# Binder design against the Anaerotignum ferrous iron transporter FeoA-like domain-containing protein

Target sequence: MEGSMLLSEVPLGQSCQVVESHLLRLLDLGFCEESQVVPLYTCPWGGTRLYHVKQTRIALRDSDAAQIQVKAVE

Starting binder sequence: SLNEEKEEVKVLIEVEDVEKNTEKMLKKIDKIKDKKLRKKLKKEVKKLAKEIIDDMKEQKKEKGEDTVVIPFSDLLAFWNLMRYVVELIKAAN

Predicted complex (target, then binder):
């Protein structure tokens, strides 16, 4: 049984893999099933983080990142 | 490297978010007692915010998309200014 969490909950620098992502705009940005994602930076005042996915960097609001289920990658 | 100079970031955030954070930053800067530092920081914040906001608005107008592309260095510079202002206010306490 694999544990899952929300992308918004992943600690900075920790690699994760998308398990479920349903919003078309997030899929278009590369947040698709099996995509590896790493949160890189947090906006100092919160609410937004920068993510590395599919060789690009994408800034997402935490509310958008919370729509993406991921699992830890070792 | 040349790849780092071309590095861009896609942003799925609102112009209003950048505008609100800019206003909050300017208000926090007004609390800084050092007049020269206060003026310098306000100038830097206004200049960078204008560049980012104008670019975001132009792209959204031209493309009709929620996602804009800005230089990675601009995003980092803006967030580093936000961090610096917070640290200055904390140090004053």
């Amino acid at each position: 049984m694999e544990g899952s969490m929300l992308l918004s909950e992943v600690p900075l620098g920790q690699s994760c893999q998308v398990v479920e992502s349903h919003l078309l705009r997030l899929l278009d940005l590369g947040f698709c099933e099996e995509s590896q994602v790493v949160p890189l930076y947090t906006c100092p005042w919160g609410g937004t983080r920068l993510y590395h996915v599919k060789q690009t960097r994408i800034a997402l609001r935490d509310s958008d990142a919370a729509q993406i289920q991921v699992k830890a990658v070792e | 490297s040349l790849n780092e100079e071309k590095e861009e970031v896609k942003v799925l955030i609102e112009v209003e978010d950048v505008e609100k954070n800019t206003e909050k930053m300017l208000k926090k800067i007004d609390k800084i007692k050092d007049k020269k530092l206060r003026k310098k920081l306000k100038k830097e914040v206004k200049k960078l915010a204008k560049e980012i906001i104008d670019d975001m608005k132009e792209q959204k107008k031209e493309k009709g998309e929620d996602t804009v592309v800005i230089p990675f260095s601009d995003l980092l510079a803006f967030w580093n200014l936000m961090r610096y202002v917070v640290e200055l206010i904390k140090a004053a306490n």

Nothing here is measured experimentally; all structures and binding effects are computational predictions.

## Around target W45 and R57

The first variant pairs M25T with F72Y. Binder M25, in helix 1, rests against target W45, while F72, in helix 3, lies against target L50 and R57. If both mutations are applied, binding is predicted to go up. T25 now hydrogen-bonds to W45, and Y72 keeps both neighbours. Binder N21 and R83 gain hydrogen bonds to target W45 and T42, respectively, while binder M82 loses its backbone hydrogen bond to W45 and its contact with target C43. The rearranged bonds may explain the gain, though neither mutation can be credited alone. Both are carried forward.

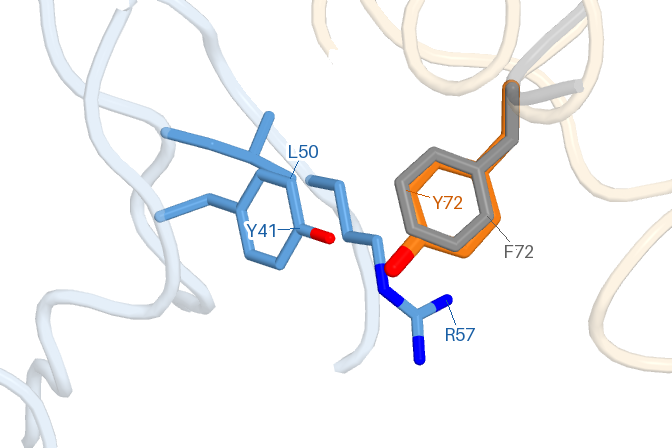
Binder F72Y, with the old side chain in gray, the new one in orange, and target Y41, L50 and R57 in blue. Dashes in these pictures mark polar contacts in a single prediction; only those that persist from model to model count as bonds in the text.

Next come N21Y and V69I. Binder N21 sits against target W45 and makes a backbone hydrogen bond to it; V69 has no lasting target contact. The pair is likely a setback for predicted binding and is dropped. Y21 keeps both interactions, reaches target C43 and hydrogen-bonds to target T48, while I69 stays out of contact. These added interactions do not explain the decline.

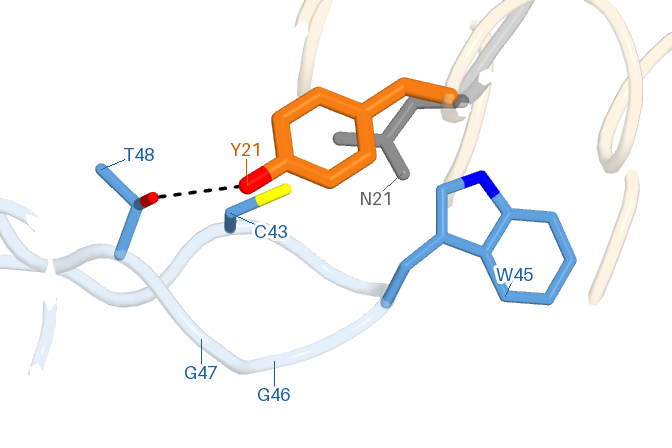
Binder N21Y beside target C43, W45 and T48.

Another variant makes the same N21Y mutation beside target W45, together with E8K, where the glutamate only grazes target R57. Computed affinity turns out lower, so the running best stands. K8 finds no stable partner, and Y21 makes the same contacts as before. Suspicion falls on the shared tyrosine, although it is not tested alone.

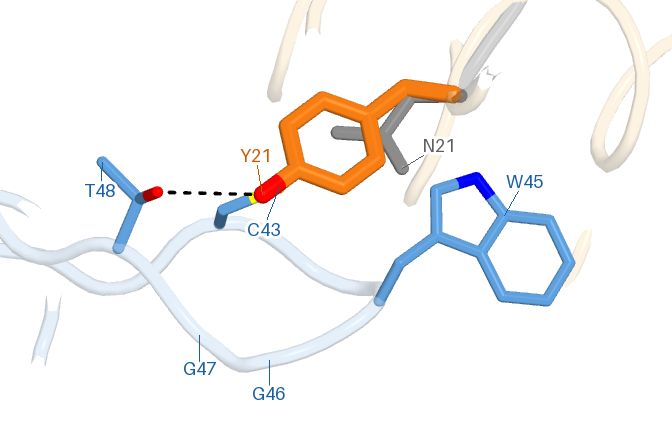
Binder N21Y with target C43, W45, G46, G47 and T48.

D17E and Y72D alter the binder's salt bridge to target R61 and its ring against target L50 and R57, respectively. With these mutations, the binder is expected to grip the target worse, and neither is kept. D72 forms a salt bridge with R57 but leaves L50, E17 hardly reaches R61, and binder K10 loses contact with target L29 and I58. The new charge pair apparently cannot repay those losses.

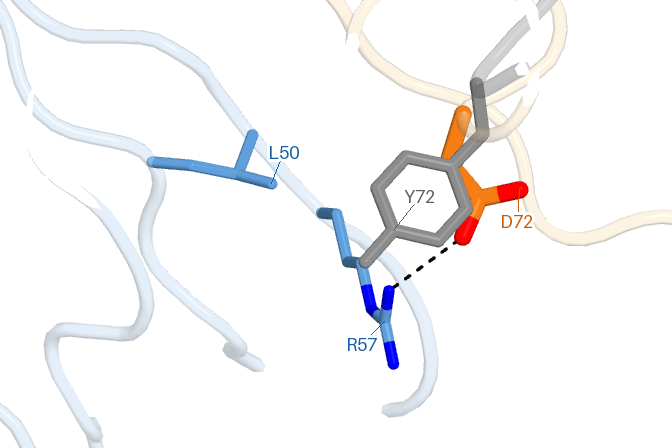
Binder Y72D beside target L50 and R57.

E7K reverses the charge of a binder residue paired with target R57, and V86T replaces a valine touching target W45. In predicted binding, they make the binder inferior to the running best and are discarded. Neither new residue holds a target contact. Lysine cannot replace an acid opposite arginine, and polar threonine probably suits the tryptophan ring less well than valine.

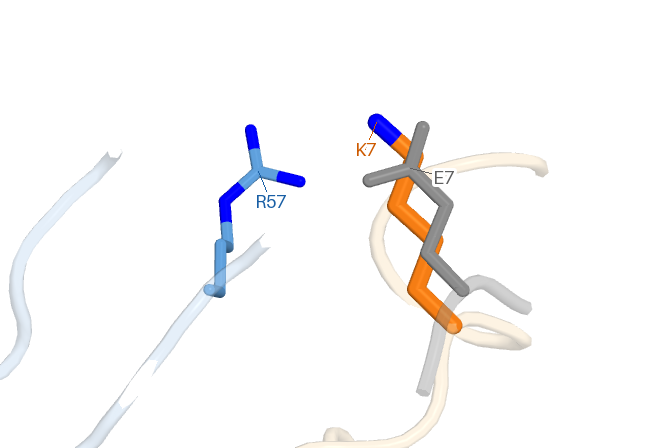
Binder E7K near target R57.

## The target's strand surface around T48, L50 and A59

I13F changes a single binder loop residue that skims target T48, A59 and R61. If it is applied, modelled binding goes up. F13 settles against T48 and A59, and binder V9 gains contact with target L50. The larger, flat side chain plausibly covers surface that isoleucine leaves open. This variant becomes the running best.

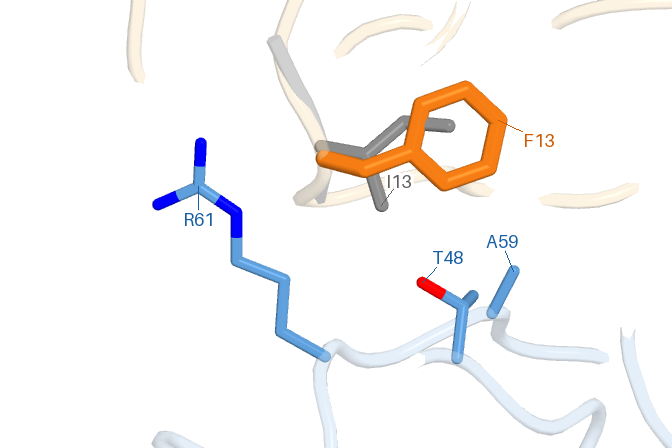
Binder I13F with target T48, A59 and R61.

Y72W enlarges the binder ring lying on target L50 and R57, while L75M replaces a leucine in marginal contact with target L50 and A59. Together they are likely a large setback for predicted binding, and both are dropped. W72 touches the same residues as tyrosine, and M75 has no persistent target contact. So small a contact change does not explain the size of the loss; crowding or disturbed packing of helix 3 is possible.

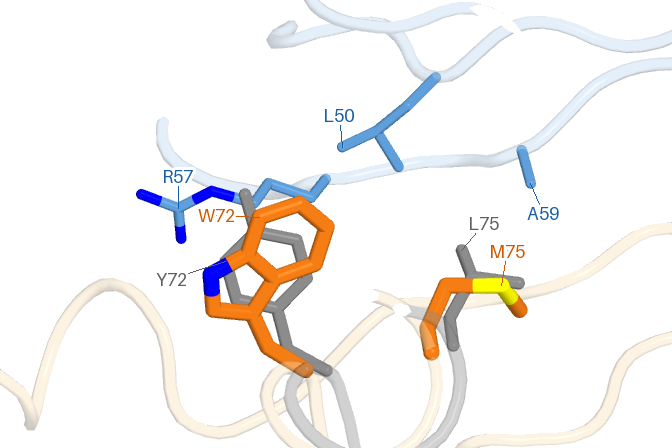
Binder Y72W and L75M near target L50, R57 and A59.

K24Y and L76M change binder residues that lean on target W45 and Y41, respectively. Predicted affinity turns out essentially unchanged, and the running best stays. Each new side chain keeps its predecessor's partner, suggesting that these sites tolerate some variety.

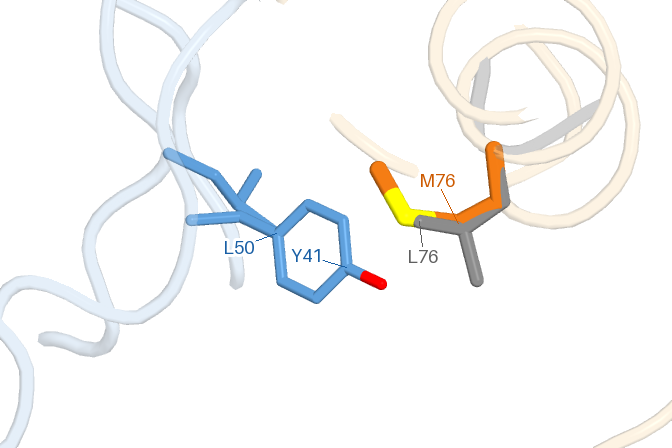
Binder L76M beside target Y41 and L50.

L75R, on its own, puts a charge where the binder's leucine brushes target L50 and A59. With it, the binder is predicted to grip the target far worse, so leucine stays. The variant yields no reliable bound arrangement from which to read contacts. A long, charged side chain may be hard to accommodate in this nonpolar setting, however little leucine itself touches the target.

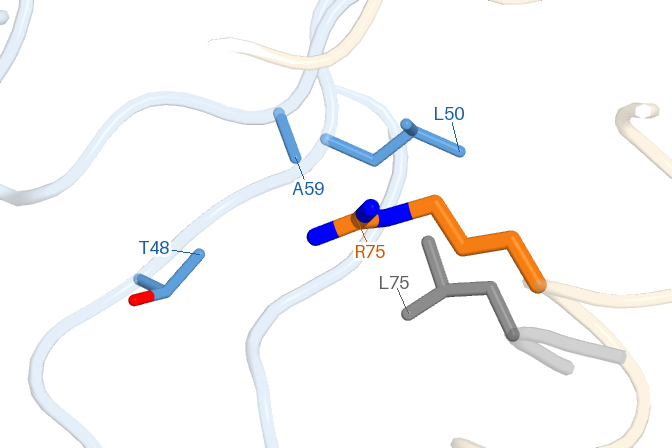
Binder L75R with target T48, L50 and A59.

K10L comes with D17Y. Binder K10 touches target L29 and pairs its backbone with target R57 and A59; binder D17 forms the salt bridge to target R61. The mutations presumably make the binder far inferior to the running best in computed binding, and neither is retained. L10 preserves the backbone bonds but contacts target I58 in place of L29. Y17 gives up the salt bridge to lie against target T48 and hydrogen-bond to it. Losing the charge pair may be costly, but its share cannot be separated from that of K10L.

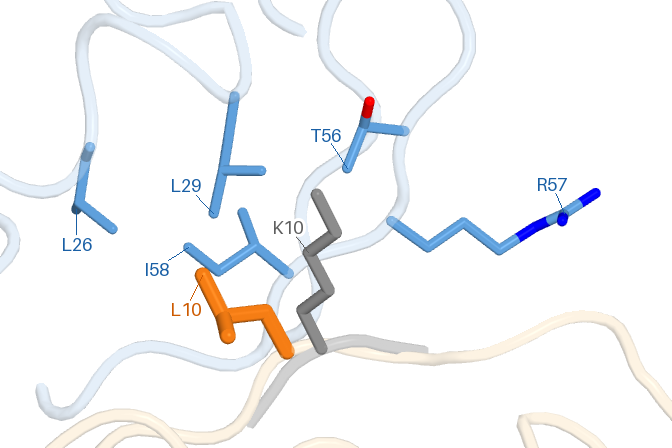
Binder K10L among target L26, L29, T56, R57 and I58.

## The target's arginines and its C43–W45 loop

Y72Q replaces the binder ring against target L50 and R57, and V86I enlarges the side chain against target W45. If both are applied, binding is expected to go up. Q72 leaves L50 but lies along R57 and hydrogen-bonds to it, while I86 reaches target P44 as well as W45. A neutral amide can accept a hydrogen bond from arginine, and isoleucine offers more nonpolar surface, so either could contribute. Both join the running best.

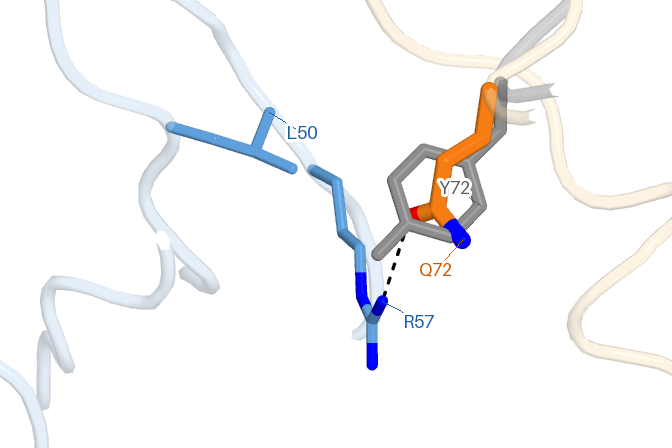
Binder Y72Q beside target L50 and R57.

E14D shortens a binder acid that only grazes target R61, and N21Y again replaces the asparagine at target W45. The combination is likely a setback for modelled binding and is set aside. D14 gains a salt bridge to R61. Y21 contacts target C43 and W45 and hydrogen-bonds to target T48, but lacks the backbone bond to W45. Tyrosine has now fared worse with three different partners, which suggests a cost its contacts do not reveal.

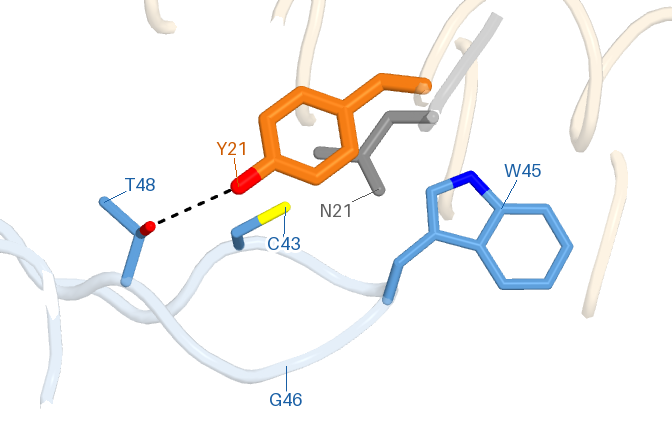
Binder N21Y near target C43, W45, G46 and T48.

N21L and Q72E replace two binder amides at positions that hydrogen-bond to target W45 and R57, respectively. Predicted affinity turns out lower, and both amides stay. L21 touches target C43 and W45 without the backbone bond, while E72 contacts target L50 and forms a salt bridge with R57. Binder E7 no longer lies against R57, and binder W79 loses L50. An acid at 72 may compete with E7 for the arginine, or position 21 may simply suit asparagine better.

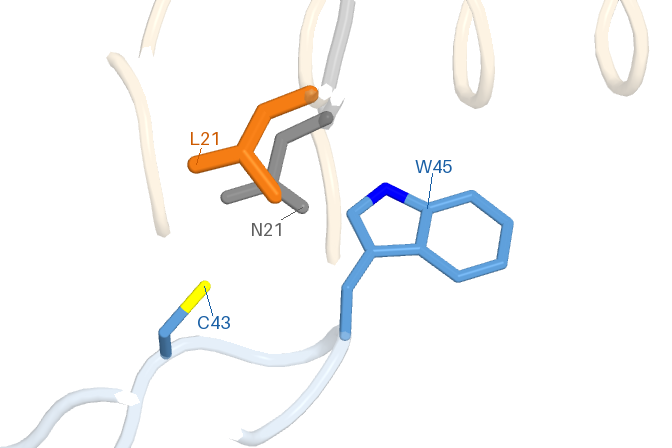
Binder N21L beside target C43 and W45.

## The periphery and the paired strands

A49S and E65D affect binder helix 2 and a loop, at positions without lasting target contact. With them, the binder is expected to grip the target about the same. Neither replacement engages the target, which probably explains the flat result, and neither is adopted.

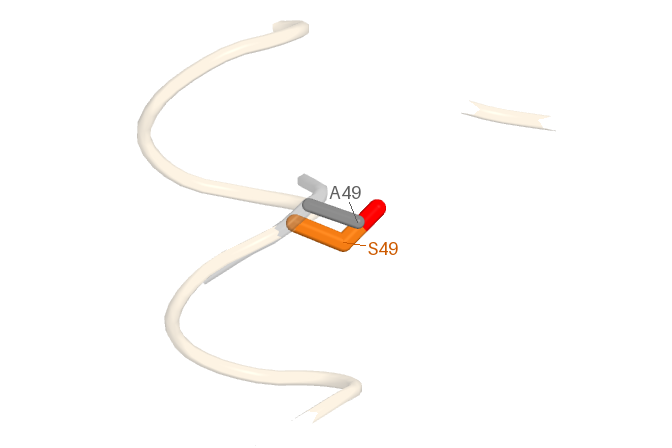
Binder A49S, with no target residue close enough to be drawn.

L12V accompanies D17F. Binder L12 nestles against target R25, L29 and L60 and bonds backbone to backbone with target A59, while binder D17 pairs with target R61. In predicted binding, this variant is inferior to the running best and is dropped. V12 keeps the backbone bond and L60 but loses R25 and L29. F17 trades the salt bridge for contact with target C43 and T48. Binder F13 picks up R61, and binder W79 loses target L50. Valine's shorter reach and the missing charge pair are both plausible causes.

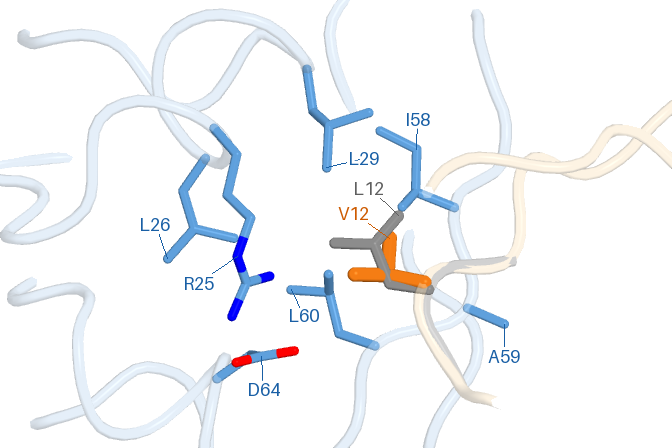
Binder L12V among target R25, L29, A59 and L60.

V11I changes the binder residue resting on target A59, and M82Q the one against target P44 and W45. If both are applied, computed binding stays flat, so neither is carried forward. I11 only skims A59, while Q82 keeps P44 and hydrogen-bonds to W45. The mutations may each be neutral, or their effects may cancel.

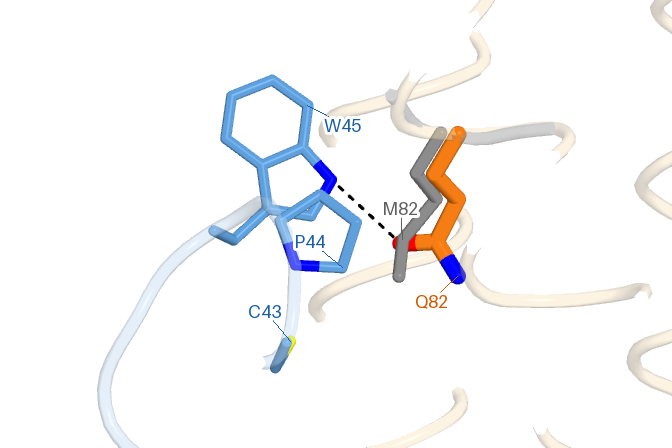
Binder M82Q beside target C43, P44 and W45.

## The whole interface

The best design overall is the variant that introduces Y72Q and V86I. Relative to the start it carries I13F, M25T, F72Q and V86I, and it is predicted to bind far better, with a confidently modelled interface.

Final binder sequence: SLNEEKEEVKVLFEVEDVEKNTEKTLKKIDKIKDKKLRKKLKKEVKKLAKEIIDDMKEQKKEKGEDTVVIPQSDLLAFWNLMRYVIELIKAAN

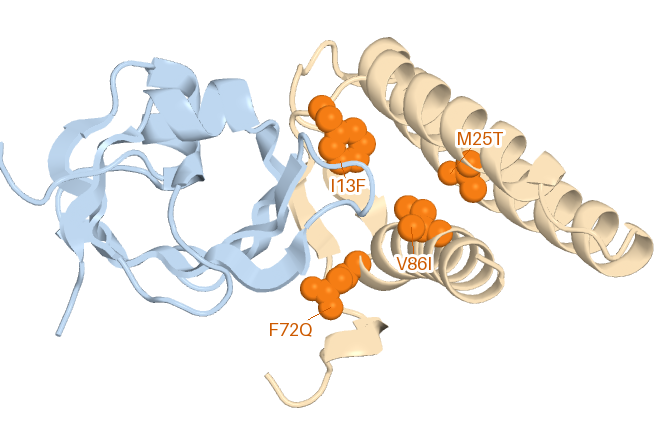
The final complex, with the target in pale blue, the binder in pale orange, and side chains that differ from the start as orange spheres.

The predictions favor a binder whose backbone at positions 10 and 12 pairs with target R57 and A59. Alongside, binder L12 reaches target R25, L29 and L60, and a phenylalanine at 13 covers target T48 and A59, the only gain traced to a single mutation. Binder W79 spans target Y41 to P44 and T48 to L50; it looks central, though it is never varied.

Around target W45, the favored binder combines small polar residues, N21 and T25, with nonpolar I86, while positions 24 and 82 appear more tolerant. For the target's arginines, the predictions favor binder D17 opposite R61, and binder E7 with a neutral Q72 opposite R57.

The clearest thing to avoid is arginine in place of binder L75. Evidence from paired mutations also argues against tyrosine or leucine at 21, an acid or tryptophan at 72, lysine at 7, leucine at 10, valine at 12, methionine at 75, threonine at 86, and replacing D17. Extra contacts alone are a poor guide, since several variants gain them and still lose predicted affinity.